Side-chain replacements in a nanobody against bacterial pyridoxamine 5'-phosphate oxidase

The surface that the nanobody covered on bacterial pyridoxamine 5'-phosphate oxidase had two main parts: a set of strands with a loop lysine nearby, and a helical stretch rich in proline and aromatic residues. All structures were computed rather than measured, and every statement about binding is a prediction drawn from a modelled interface.

Target sequence: MTQEQILQFINSNPACHLATVEGDQPRVRGMLAYRADSSGLIFHTGKAKALAKQILLNKHVEVCFNSPDTQIRVAGLAEIVEDLDLKKEIVEARPFMKPWIEKHGYDLFIVFRLTQCQAAVWTMATNFEPTRYQKIC

Starting nanobody sequence: QVQLAETGGGLVQPGGARTLSCAASESIEYMYSVGWYRQAPGKPRELVAEINFRGKTTYGDSLKGRFTISRDNAANTVNLQMNNLAPEDTALYYCNARVLDGDWLVDYWGQGTQVTVSS

Folding the sequences together gives this model.
């Protein structure tokens, strides 16, 4: 798959699982990715969630996106984005965030971006082949 | 916490019709999705109908054409119109809402309302 095809796959399959590290312990949770493009992958979370502290202490993450027959893993560096205009853009594009913002406010709404992204594509056709990462952002 | 309250259950004759209503403690207009599931004794819970934030509806495979989901933003309710009811439709009907909790979708469930189609 090309870089463009990988980014399109991610944008079409935003429900994913994000791995972080807490000390020596891997941690994982479901995420709804916001946008993937050549500048990175954008996610959001709540400030009170353990994920937010974990990426501040160790920015190395990996995320798995799925369709029925394809998995794409993206390894990258998580960086918090301090940008109120981006937060407002996300809420406008995702109106189902409005009750959350009304209850908690924008200060508790954390946006982070994955950069230096390396992607690996899995299908049944490649099930026994070595995992191969390629740069996508 | 989102609270959901179902009404409209009860006993109905075969071939009859019934409307279920779900009132939510928060605005359903901005939920990711709202819908109805059902569970008959000894069977898994199954999707009946849902409507997402874009207005797209999805129905369970065997229920399409007899059941209609609608959302009333003014009343803050999600409604299920059930027509041509049969004994196999006897179940506990649950309202469901999916709400984004900052980064992931959380399911909220009502207590359920029983619909019993007499034989």
């Amino acid at each position: 798959m090309t870089q463009e095809q990988i980014l399109q796959f991610i944008n079409s399959n935003p429900a994913c699982h994000l791995a972080t590290v807490e000390g020596d312990q891997p941690r994982v949770r479901g995420m709804l990715a916001y946008r993937a493009d050549s500048s990175g992958l954008i996610f959001h979370t709540g400030k009170a969630k353990a994920l937010a502290k974990q990426i501040l202490l160790n920015k190395h993450v990996e995320v798995c996106f799925n369709s029925p027959d394809t998995q794409i893993r993206v390894a990258g560096l998580a960086e918090i984005v301090e940008d109120l205009d981006l937060k407002k853009e996300i809420v406008e594009a995702r109106p189902f965030m409005k009750p959350w913002i009304e209850k908690h406010g924008y200060d508790l709404f954390i946006v982070f971006r994955l950069t230096q992204c390396q992607a690996a594509v899995w299908t049944m056709a490649t099930n026994f082949e070595p995992t191969r990462y390629q740069k996508i952002c | 916490q989102v609270q959901l309250a179902e009404t409209g259950g009860g006993l109905v004759q075969p071939g009859g019709a019934r409307t279920l209503s779900c009132a939510a403690s928060e605005s359903i207009e901005y939920m990711y999705s709202v819908g109805w599931y059902r569970q008959a004794p000894g069977k898994p819970r199954e999707l009946v109908a849902e409507i997402n934030f874009r207005g797209k509806t999805t129905y369970g495979d065997s229920l399409k054409g007899r059941f209609t989901i609608s959302r009333d933003n003014a009343a803050n309710t999600v409604n299920l119109q059930m027509n041509n009811l049969a004994p196999e439709d006897t179940a506990l009907y649950y309202c469901n809402a999916r709400v984004l909790d900052g980064d992931w979708l959380v399911d909220y469930w009502g207590q359920g309302t029983q619909v019993t189609v007499s034989s």

Residues were numbered sequentially along each chain, not by an antibody scheme. At the start, the binder's CDR1 and CDR2 loops lay against the target's helical stretch around Pro95 and Phe96, while CDR3 reached from there to the strands and Lys49. Each step made one replacement in the baseline, the best design up to that point, and was compared with it.

Step 1, p.Asp103Ile in CDR3, gave a large predicted loss. The aspartate had rested against target Met31, Thr45 and Lys49, with a hydrogen bond to Thr45, a salt bridge to Lys49 and a main-chain hydrogen bond to the backbone of Leu32. The variant could not be placed reliably on the target, plausibly because isoleucine offered neither a charge nor a side-chain acceptor.

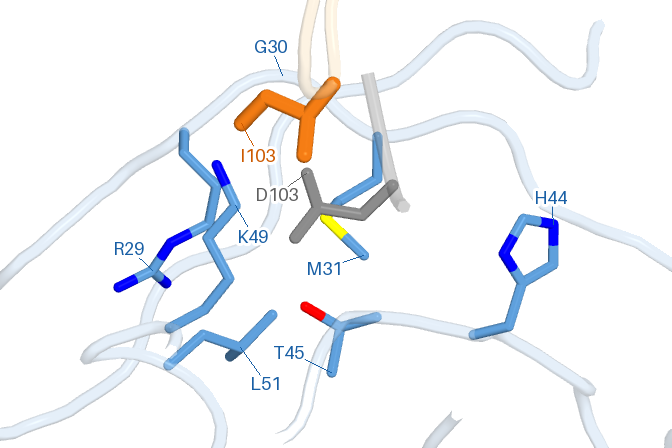
Binder p.Asp103Ile is shown with the old side chain in gray, the new one in orange and target residues, including Met31, Thr45 and Lys49, in blue. Only one of the repeated predictions is pictured each time, with dashes for its possible hydrogen bonds; a bond that most other predictions lack is treated as absent in the text.

With p.Asp103Glu in step 2, predicted binding was much weaker. Glutamate kept the negative charge that had paired with target Lys49, yet no dependable binding arrangement emerged. Charge alone was apparently insufficient, and the extra methylene may have carried the carboxylate past the spot where it could meet both Thr45 and Lys49.

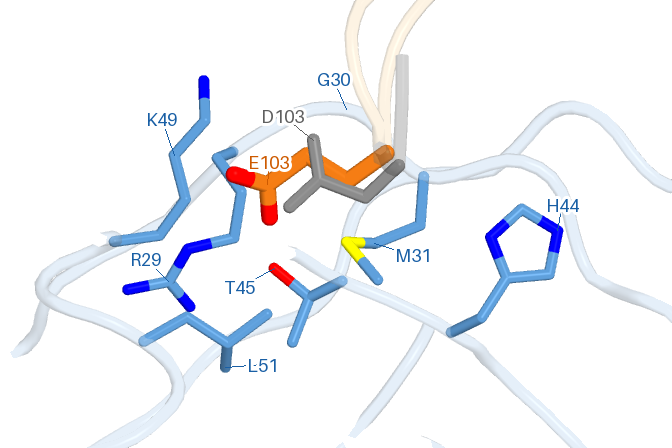
Binder p.Asp103Glu is shown with target Met31, His44, Thr45 and Lys49.

Step 3 introduced p.Asp103Gly, which came out far behind in the prediction. Glycine could in principle still have paired with the backbone of target Leu32, but the binder's position became uncertain. This suggested that the aspartate side chain mattered in its own right, although a more flexible loop could also have contributed.

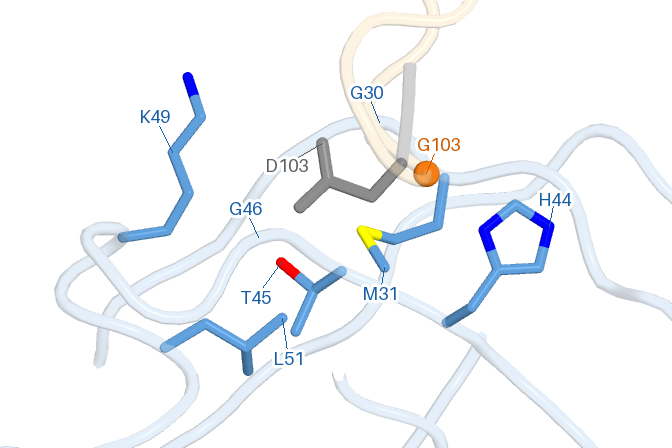
Binder p.Asp103Gly is shown near target Met31, Thr45, Gly46 and Lys49.

In step 4, p.Asp103His made the modelled interaction much weaker, and no trustworthy complex was obtained. Histidine can form hydrogen bonds, but its bulkier, mostly neutral ring was probably a poor substitute for a compact anion beside target Thr45 and Lys49. Binder Asp103 was retained.

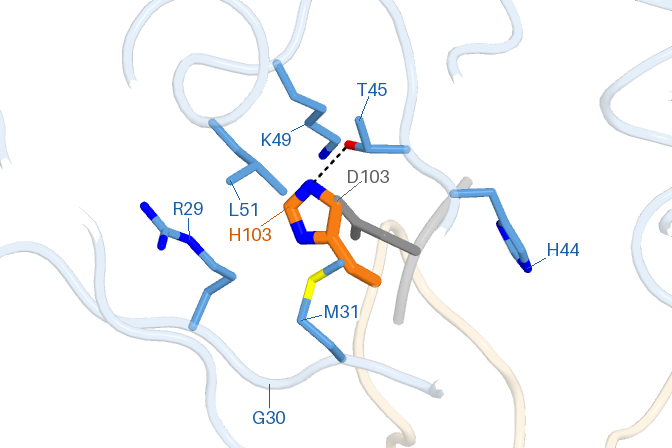
Binder p.Asp103His is shown among target Met31, His44, Thr45 and Lys49.

Step 5, p.Tyr32Ser in CDR1, produced a large predicted loss. The tyrosine had lain against target Phe96, whereas the serine variant had no well-defined placement. Serine kept a hydroxyl but lacked the ring and its reach, so the likely cost was the aromatic contact.

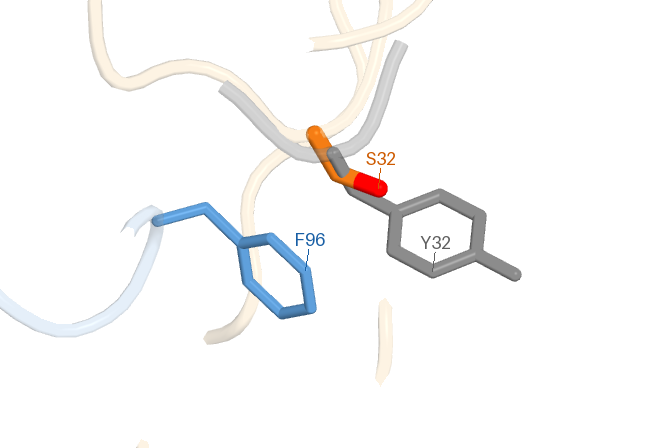
Binder p.Tyr32Ser is shown beside target Phe96.

Step 6 made p.Gly102Arg in CDR3, and predicted binding was far weaker. The glycine backbone had formed a hydrogen bond with target His44. The variant's structure was too uncertain to assign contacts, but a long cation may have been hard to accommodate where the loop ran close to the target strand.

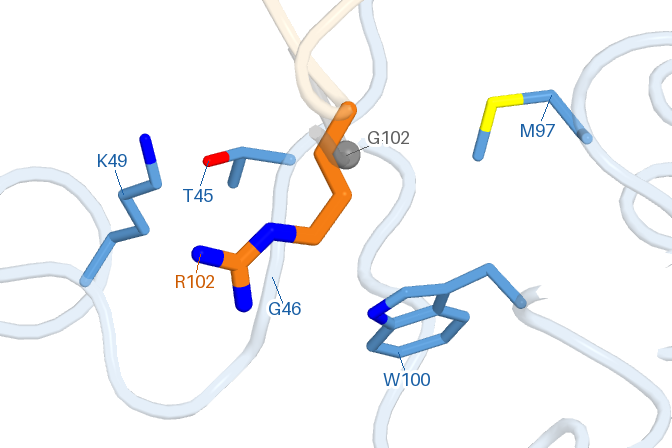
Binder p.Gly102Arg is shown with target Thr45, Gly46, Lys49, Met97 and Trp100.

The CDR3 replacement p.Asp101Tyr, in step 7, fell far behind in the prediction. The aspartate had held target Lys49 through a salt bridge and a backbone hydrogen bond, and had also hydrogen-bonded to target Trp100. Tyrosine removed the charge and added bulk, either of which might explain why the variant found no reliable position. The starting design remained the baseline.

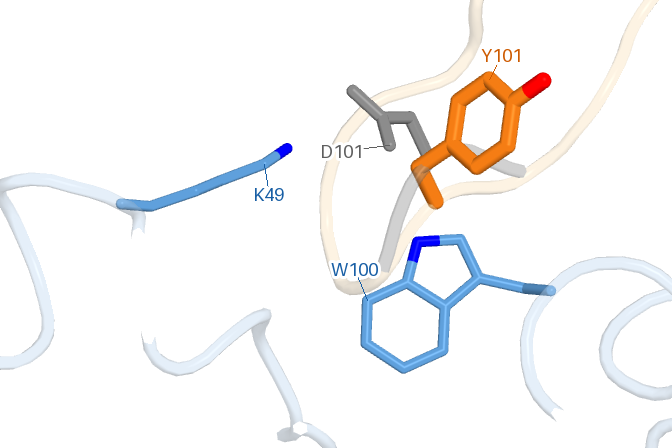
Binder p.Asp101Tyr, laid onto the earlier design's pose, is shown with target Lys49 and Trp100.

Step 8, p.Phe53Tyr in CDR2, gave a predicted gain. Both the old and new rings sat against target Pro95 and Phe96, so the contacts did not explain the difference. Tyrosine preserved the flat aromatic face that generally suits proline and phenylalanine partners while adding a polar tip. The Tyr53 design became the baseline.

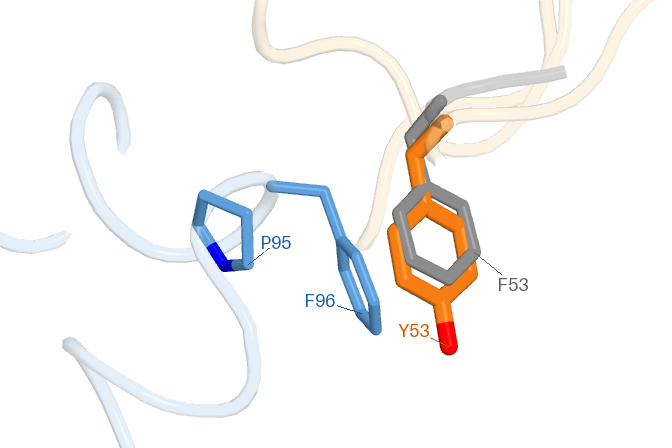
Binder p.Phe53Tyr is shown with target Pro95 and Phe96.

In step 9, p.Tyr32Val left the modelled interaction much weaker. Valine still touched target Phe96, but contacts shifted elsewhere. Binder Tyr30 gained target Phe96 and lost Lys98, and binder Leu105 reached target Ala15 and Leu32. Meanwhile, binder Leu100 lost target Met97, and binder Asp101 lost its hydrogen bond to target Trp100. The small branched side chain seemed to seat the loops differently, and the new contacts did not compensate.

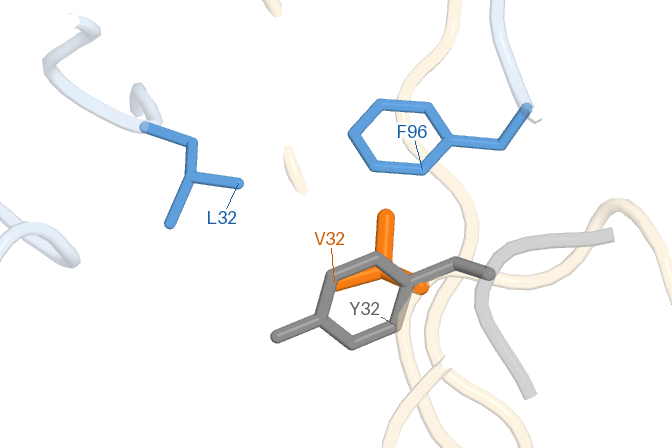
Binder p.Tyr32Val is shown with target Leu32 and Phe96.

Step 10 repeated p.Gly102Arg on the Tyr53 baseline and again brought a large predicted loss. Where glycine had bonded to target His44, arginine once more yielded no credible arrangement. The change in CDR2 evidently did not make this part of CDR3 tolerant of arginine.

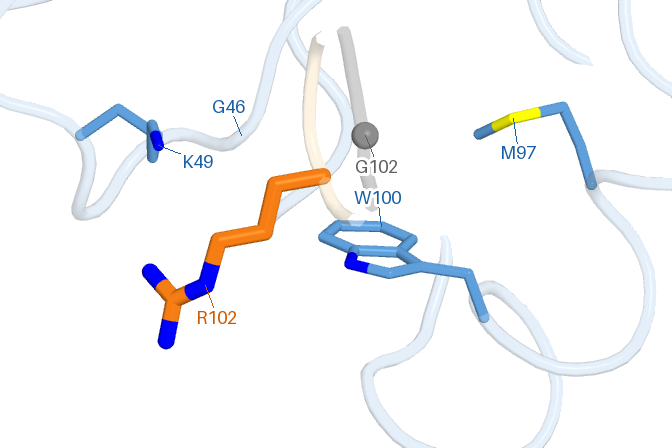
Binder p.Gly102Arg is shown near target Gly46, Lys49, Met97 and Trp100.

With p.Tyr32Arg in step 11, predicted binding was much weaker. Arginine maintained contact with target Phe96, but binder Tyr30 no longer touched target Pro95. Together with serine and valine, this suggested that merely reaching Phe96 was not enough and that the shape of the tyrosine ring mattered. Binder Tyr32 stayed.

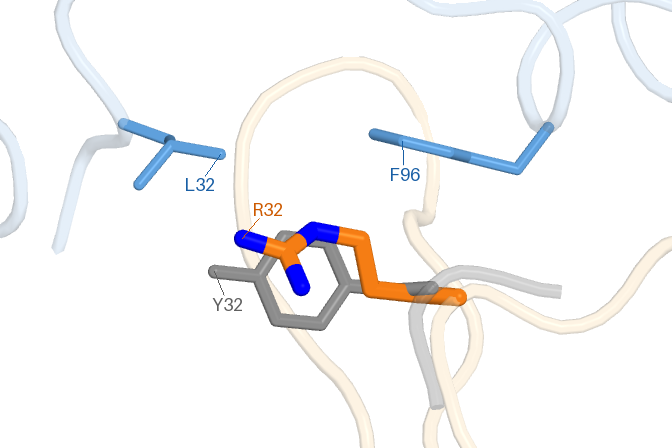
Binder p.Tyr32Arg is shown beside target Leu32 and Phe96.

Step 12, p.Gly102Leu, came out behind in the prediction, though by less than arginine had. Leucine preserved the backbone hydrogen bond to target His44 and added contacts with target Thr45 and Trp100. However, neighbouring binder Asp101 lost its backbone hydrogen bond to target Lys49 and its hydrogen bond to Trp100, and binder Tyr30 exchanged target Lys98 for Phe96. Making room for a side chain appeared to cost more than the added contact returned, and glycine was kept.

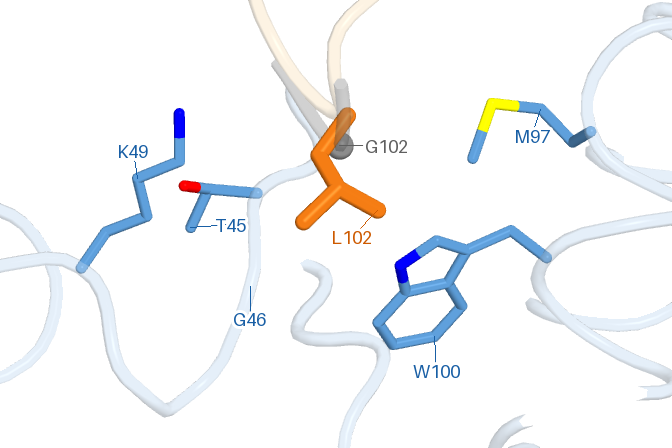
Binder p.Gly102Leu is shown with target Thr45, Lys49, Met97 and Trp100.

In step 13, p.Tyr30Arg in CDR1 made the modelled interaction stronger. Tyrosine had lain across target Pro95, Lys98 and Pro99. Arginine kept only the Pro99 contact but formed a salt bridge with target Glu102. Its long chain could lie along the helix and still deliver a positive charge to the glutamate, which probably outweighed the lost contacts. Arg30 joined Tyr53 in the baseline.

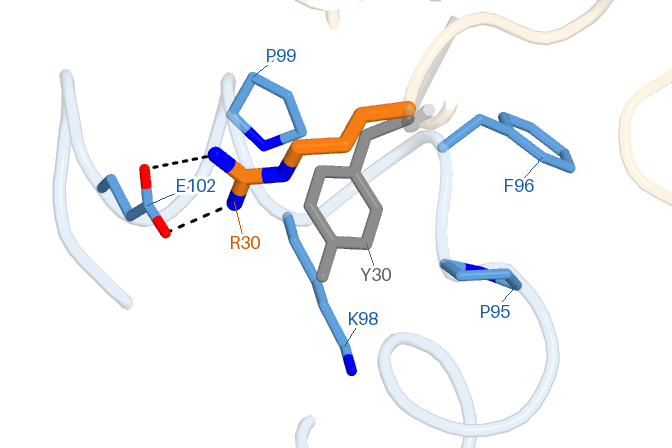
Binder p.Tyr30Arg is shown with target Pro95, Lys98, Pro99 and Glu102.

Step 14 introduced p.Leu100Met in CDR3, which came out ahead in the prediction. Methionine retained the leucine's contacts with target Leu32, Phe96 and Met97 and also reached His44, although binder Asp101 lost its hydrogen bond to target Trp100. A longer, unbranched and flexible side chain may have fitted the largely nonpolar space between strands and helix more closely. Met100 was carried forward.

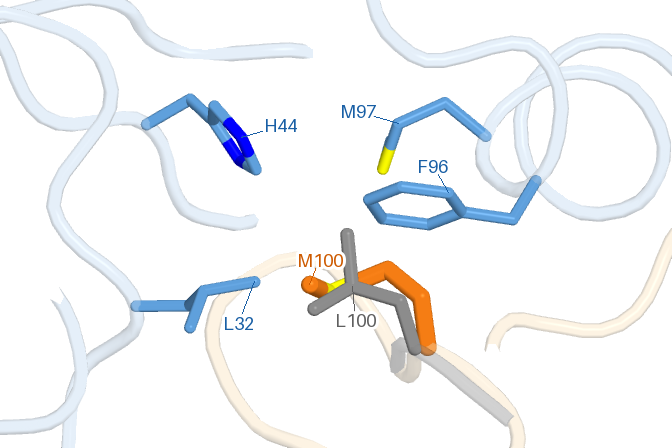
Binder p.Leu100Met is shown among target Leu32, His44, Phe96 and Met97.

Step 15, p.Asp101Gln, resulted in a large predicted loss. The salt bridge and backbone hydrogen bond to target Lys49 disappeared, and glutamine made no lasting contact with the target. Binder Gly102 also lost its bond to target His44, binder Asp103 no longer nestled against Lys49, and binder Arg30 lost its salt bridge to target Glu102. New contacts from binder Tyr32 and Leu105 to target Leu32 did not offset this. As with tyrosine at this position, removing the negative charge probably loosened an anchor for the loop, and the baseline was unchanged.

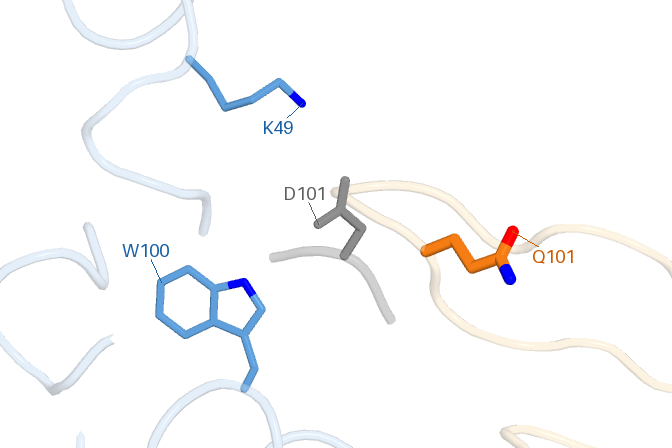
Binder p.Asp101Gln is shown with target Lys49 and Trp100.

The best design overall was p.Tyr30Arg + p.Phe53Tyr + p.Leu100Met. Its predicted binding was far stronger than that of the starting nanobody, and its interface was modelled with confidence.

Final nanobody sequence: QVQLAETGGGLVQPGGARTLSCAASESIERMYSVGWYRQAPGKPRELVAEINYRGKTTYGDSLKGRFTISRDNAANTVNLQMNNLAPEDTALYYCNARVMDGDWLVDYWGQGTQVTVSS

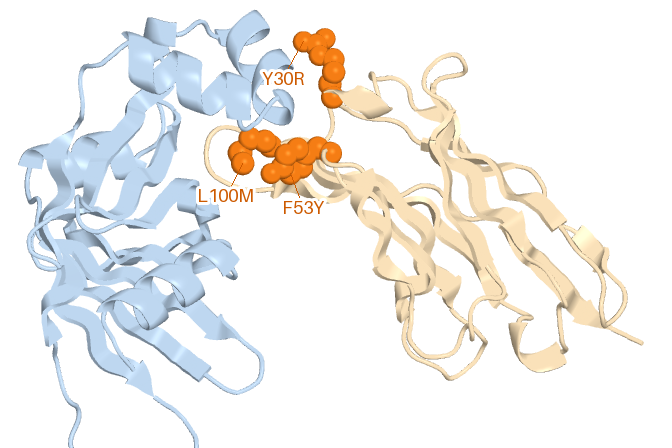
The whole final complex is shown with the target in pale blue, the binder in pale orange and the side chains of binder Arg30, Tyr53 and Met100 as orange spheres.

The predictions favored a binder with a precisely fitted polar centre in CDR3: Asp101 and Asp103 both paired with target Lys49, and Gly102 between them bonded through its backbone to target His44. Nonpolar residues flanked this centre, with the flexible Met100 spanning strands and helix, and Trp104, which was never varied, covering target Ala15, Gly30 and Met31. Along the helical stretch, they favored tyrosines at binder positions 32 and 53 against target Phe96, and a long cation at position 30 within reach of target Glu102. They argued against neutralizing either aspartate, lengthening Asp103 even to glutamate, putting a bulky residue at binder position 102, or exchanging the ring of Tyr32 for a small or charged side chain.